The target is an OmpA-like transmembrane region from Saccharophagus degradans. Its site consists mainly of strands, where hydrophobic and small polar side chains lie alongside acidic ones, with neighbouring loops completing the surface.

Target sequence: MRKLLTLPFALTLAISAAYYSSSAYAESYLTGSVGSATTTGFAEDSTTLNFGAGARFGDFFALEVSYLDTGEFTASETYNDGQLDNSLKFTGLNVSLIGHLPLSDDLELYGKVGQYFWRADINSYAHADNSSASLRLNDADLTYGGGVLMHLSKQLALKAEYQIIDFAADNDGAFGSTDIASVGFIFKL

Starting design, a 64-residue minibinder: DLKFSKREKKILKEVKKIMKKYFKKNGLPDSEFKIEFEKFKKEFAKNPLEAIFDFLYRYGAKNQ

The binder meets the site mainly through helices 1 and 3. Each design is an edited copy of the reference, the best design so far, and is compared with it. All structures and outcomes here are computed, not measured.

## Design 1: Arg7Met + Phe53Arg

Computed binding goes down sharply, and the binder cannot be placed reliably. In the reference, Arg7 of helix 1 forms salt bridges with the target's Asp139 and Asp141, while Phe53 of helix 3 rests against target Phe42, Asn86, Ser87 and Ile122. Methionine cannot pair with acids, and arginine brings charge to a partly hydrophobic patch. Either could explain the drop.

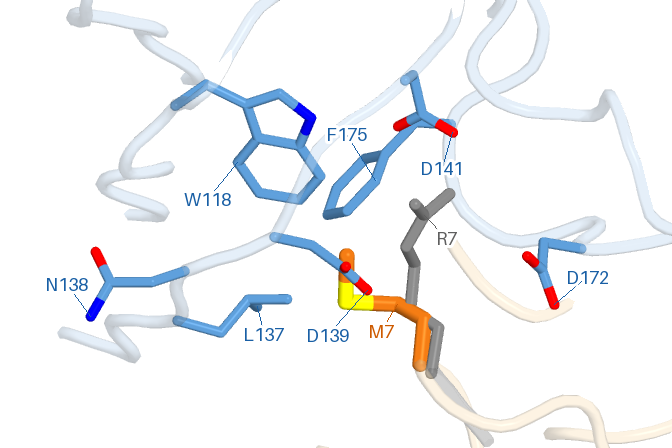
Arg7Met laid onto the earlier pose near target Trp118, Asp139, Asp141 and Asp172, with the old side chain gray, the new one orange and target residues blue. The close-ups each come from a single predicted structure, whose polar contacts are dashed; some don't hold up in repeat predictions, and the text doesn't count them.

## Design 2: Ala61Leu

Predicted binding is stronger. Ala61, in helix 3, touches the target's Ser132 and hydrogen-bonds to Ser131 through its backbone. Leucine gives up that bond but lies across Ser131, Ser132 and Ala133, and binder Leu56 gains contact with target Asn123. The larger nonpolar side chain probably covers these small residues better. This becomes the reference.

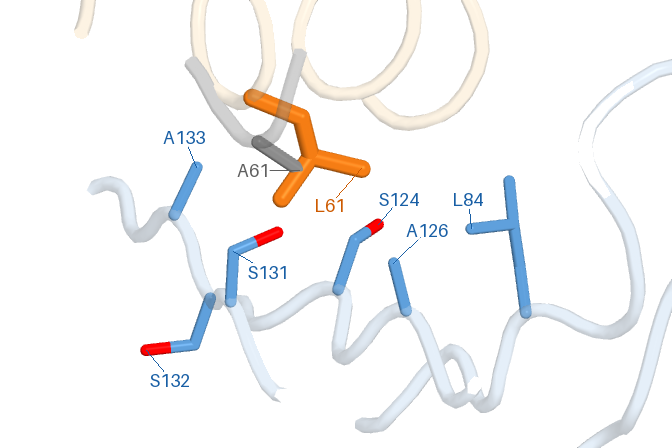
Ala61Leu beside target Ser131, Ser132 and Ala133.

## Design 3: Tyr57Lys + Leu61Tyr

This design ranks worse. In helix 3, Lys57 keeps tyrosine's contacts with target Tyr79 and Leu84 and adds a salt bridge to Glu77. Tyr61 reaches further than leucine, touching target Ala126 and hydrogen-bonding to Ser124. However, binder Phe53 loses target Ser87 and binder Leu56 loses Asn123. The new contacts may come at the expense of the helix's fit, though neither edit can be singled out.

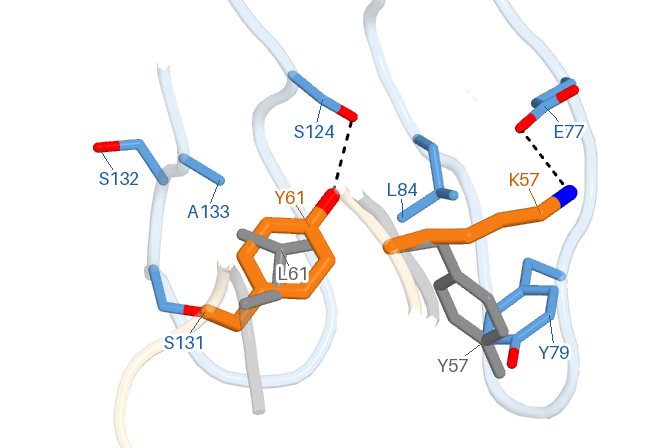
Tyr57Lys + Leu61Tyr among target Glu77, Tyr79, Leu84 and Ser124.

## Design 4: Tyr59Phe

Computed binding is essentially unchanged. Neither ring keeps a lasting contact with the target from this helix 3 position, so the hydroxyl seems dispensable. Binder Gln64 gains a hydrogen bond to the backbone of target Ser132, without evident benefit. The edit is not kept.

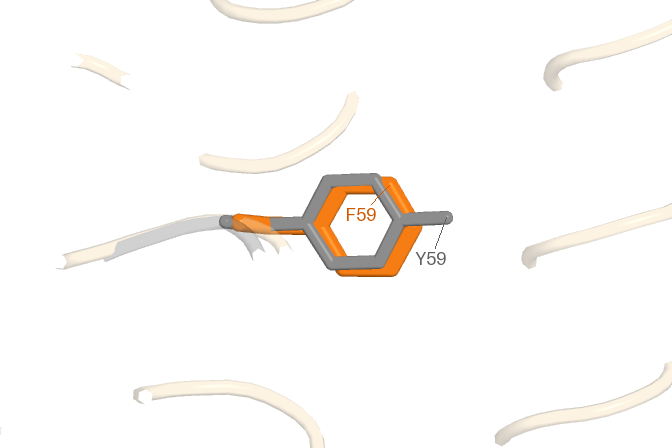
Tyr59Phe, with no target residue close enough to draw.

## Design 5: Val15Ala + Ala51Ser

The design is predicted to bind more tightly. Position 15 in helix 1 only grazes target Leu135 before and after, and position 51 in helix 3 stays off the interface. Elsewhere, binder Ile11 and Ile18 gain contact with Leu135, and binder Pro48 with target Gly173, while binder Leu49 loses target Phe175. The helices may settle differently, making the benefit indirect. Both edits enter the reference.

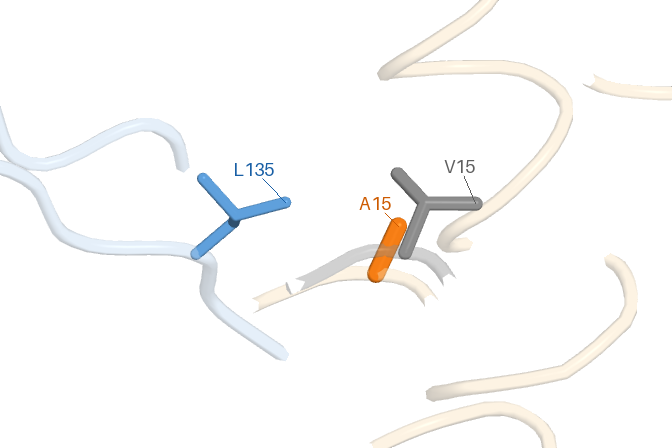
Val15Ala near target Leu135.

## Design 6: Leu61Ala

Predicted binding is weaker. Leu61 in the reference covers the target's Ala126, Ser131, Ser132 and Ala133, whereas alanine loses Ala126 and only brushes the others. This reversal of design 2 supports the idea that the patch needs more than a methyl group.

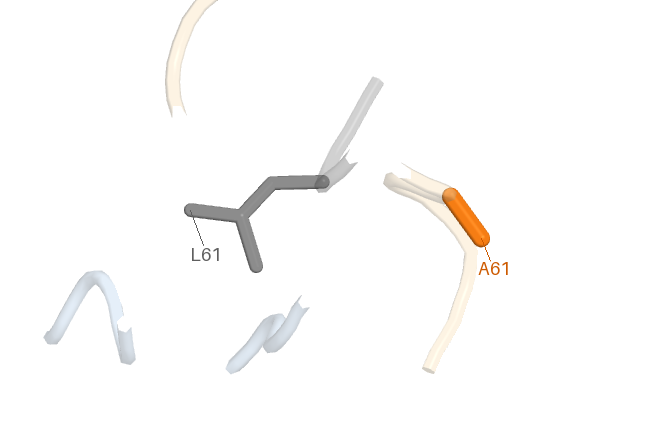
Leu61Ala, with the old binder laid onto the new pose and no target residue close enough to draw.

## Design 7: Ile11Ala + Tyr57Asp

Computed binding goes down. Shortening Ile11 in helix 1 keeps target Leu137 in reach but loses Leu135. Asp57 retains target Leu84 but gives up the contact with Tyr79 and the hydrogen bond to Asp81, and brings negative charge to an acidic region. Binder Lys10 also loses its salt bridge to target Asp139. Either edit could account for the decline.

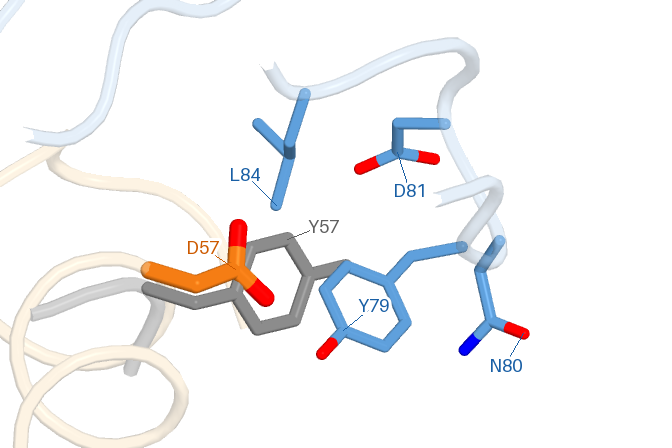
Tyr57Asp near target Tyr79, Asp81 and Leu84.

## Design 8: Leu2Ile + Leu61Lys

The pair ranks worse. Position 2, in the binder's opening loop, has no lasting target contact with either side chain. Lys61 forms a salt bridge with target Asp129 and still touches Ser131, but leaves Ala126, Ser132 and Ala133. That lost coverage is the likelier cause, although the edits are not separated here.

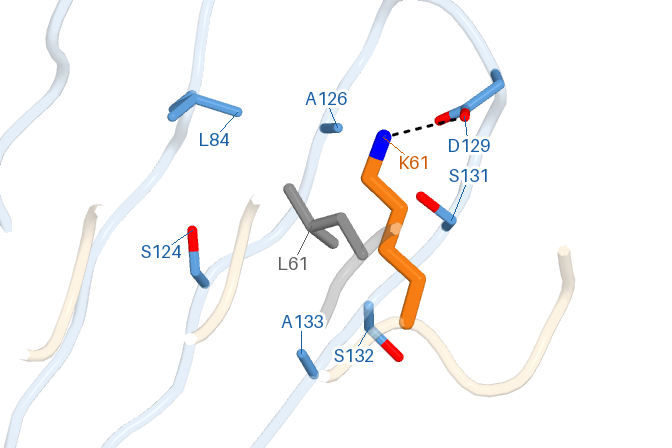
Leu61Lys near target Asp129, Ser131, Ser132 and Ala133.

## Design 9: Ile18Thr + Asp54Thr

Predicted binding is much weaker. Ile18 in helix 1 leans on target Leu135, but the smaller, more polar threonine does not, and binder Ile11 loses Leu135 too. In helix 3, Thr54 makes fuller contact with target Tyr79 than aspartate does. Uncovering Leu135 is a plausible cause, but a cost from Asp54Thr cannot be excluded.

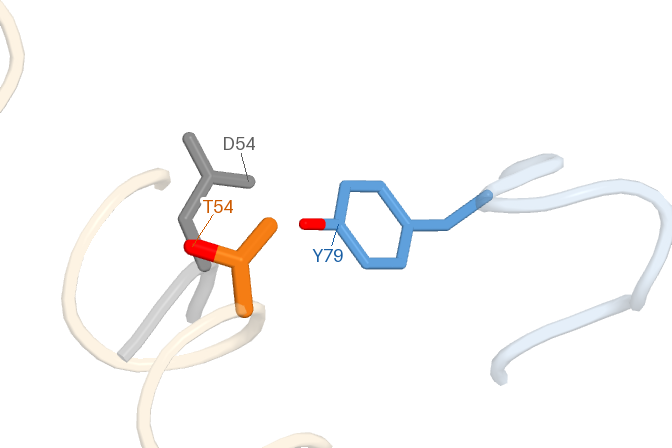
Asp54Thr beside target Tyr79.

## Design 10: Glu50Gln + Phe55Leu

Computed binding goes up. In helix 3, Glu50 has no lasting target contact, while neutral Gln50 hydrogen-bonds to target Glu77. Position 55 stays off the interface. Binder Ile52 gains target Leu135 and binder Leu61 gains Leu84, although binder Asp54 now sits near the like-charged Glu77. An amide should suit this acidic neighbourhood better than a carboxylate, but Leu55 may also help indirectly. Both edits join the reference.

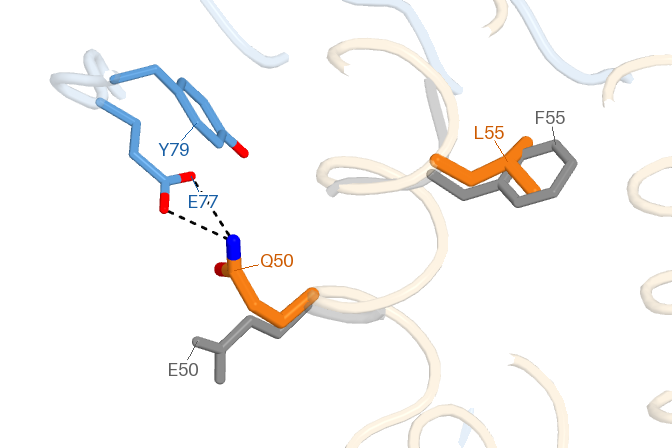
Glu50Gln + Phe55Leu, with target Glu77 and Tyr79.

## Design 11: Leu56Ala

This design ranks far worse. Leu56 in helix 3 spans adjacent target strands, touching Ile122, Asn123, Ser124, Ala133 and Ser134. Of these, alanine keeps only Ser124 and Ala133, while picking up Ser132. Binder Ile18 and Ile52 also lose target Leu135. New backbone hydrogen bonds appear but do not compensate, suggesting that leucine's bulk seats the helix on the strands.

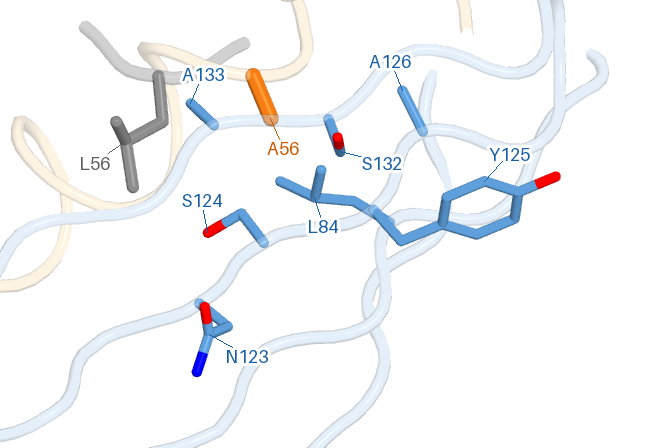
Leu56Ala near target Asn123, Ser124, Ser132 and Ala133.

## Design 12: Leu61Lys

Made alone, this edit is predicted to make the design bind more weakly. Lysine now pairs with target Asp81 and abandons leucine's contacts with Leu84, Ser131, Ser132 and Ala133. As in design 8, a salt bridge seems a poor exchange for nonpolar coverage here.

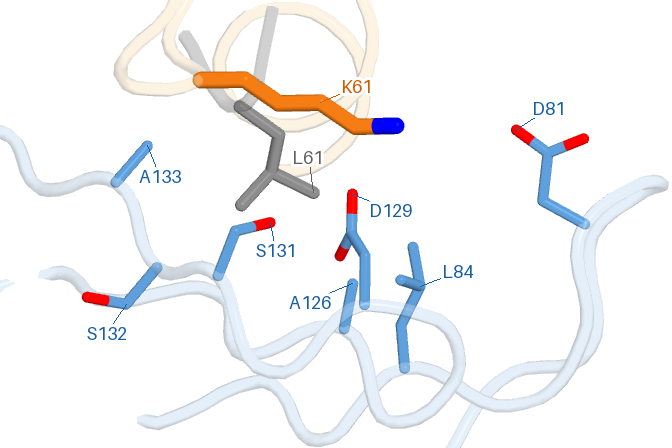
Leu61Lys near target Asp81, Leu84 and Ser132.

## Design 13: Glu8Arg

The design ranks about the same. Glu8 in helix 1 touches Asp172 in a target loop. Arginine keeps that contact and adds a hydrogen bond to its backbone, while binder Pro48 loses target Gly173. Reversing the charge brings no clear gain, and the reference stands.

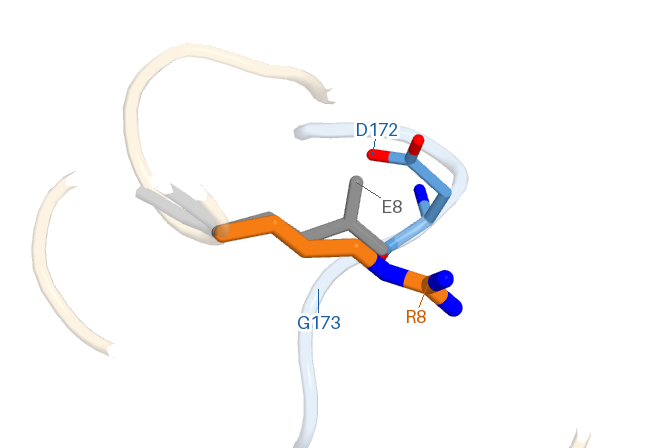
Glu8Arg beside target Asp172 and Gly173.

## Design 14: Phe53Met + Leu61Ala

Computed binding goes down steeply. Met53 keeps the target's Phe42 and Asn86 but loses Ser87 and Ile122, and Ala61 only skims the patch that leucine covers. Binder Arg7 also loses target Trp118. Leu61Ala alone costs less in design 6, on an earlier reference, so losing the broad ring at 53 probably adds to the drop.

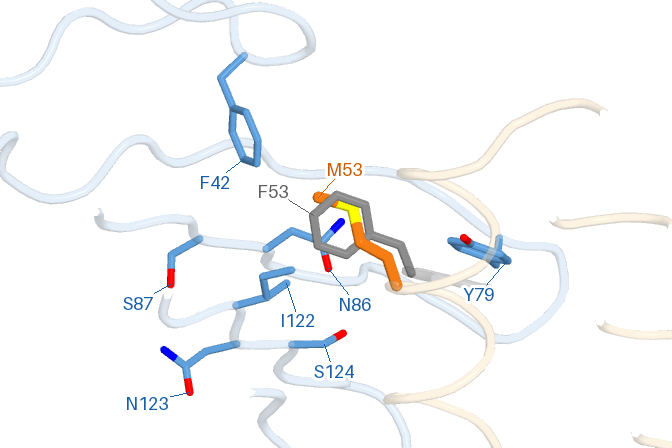
Phe53Met among target Phe42, Asn86, Ser87 and Ile122.

## Design 15: Glu8Phe

Predicted binding holds about level. Phenylalanine touches target Asp172, as glutamate does, and extends to Ala174, while binder Pro48 again loses target Gly173. With acidic, basic and aromatic side chains ranking alike, position 8 appears tolerant. The edit is not kept.

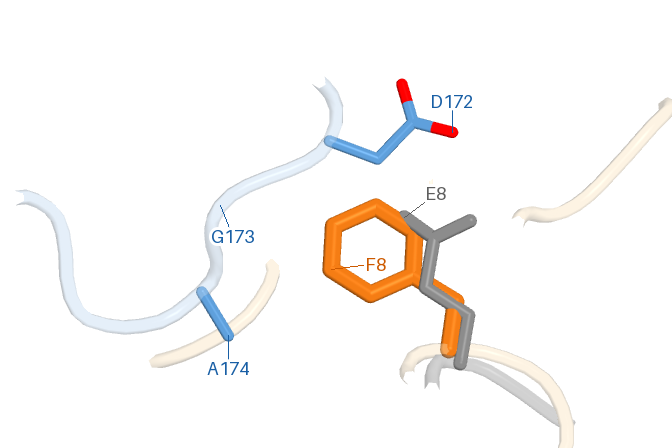
Glu8Phe beside target Asp172, Gly173 and Ala174.

## The best design

Design 10 is the best overall, carrying Val15Ala + Glu50Gln + Ala51Ser + Phe55Leu + Ala61Leu. It ranks far better than the start, and its interface is predicted with confidence.

Final sequence: DLKFSKREKKILKEAKKIMKKYFKKNGLPDSEFKIEFEKFKKEFAKNPLQSIFDLLYRYGLKNQ

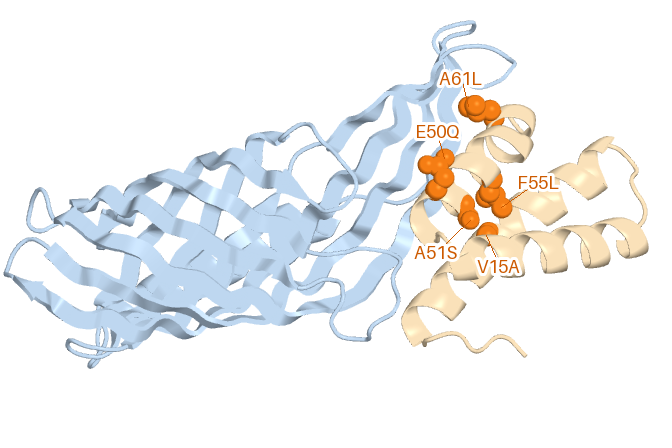
The final complex, with the target pale blue, the binder pale orange and side chains that differ from the start as orange spheres.

## What this target wants

The predictions favor substantial nonpolar side chains along binder helix 3. Single edits give the clearest support to Leu56, over target Ile122, Ser124 and Ala133, and Leu61, over target Leu84 and Ser131 to Ala133.

Paired edits suggest, less directly, keeping the binder's aromatic Phe53 against target Phe42 and Ile122, and Tyr57 beside target Tyr79, Asp81 and Leu84. They likewise favor hydrophobic Ile11 and Ile18 over the target's Leu137 and Leu135, positive Arg7 at the target's Asp139, Asp141 and Asp172, and neutral Gln50 facing target Glu77.

Binder positions 8 and 59 tolerate the edits tried. The predictions argue against shrinking Leu56 or Leu61 to alanine, and against trading nonpolar coverage for a salt bridge, even on so acidic a surface.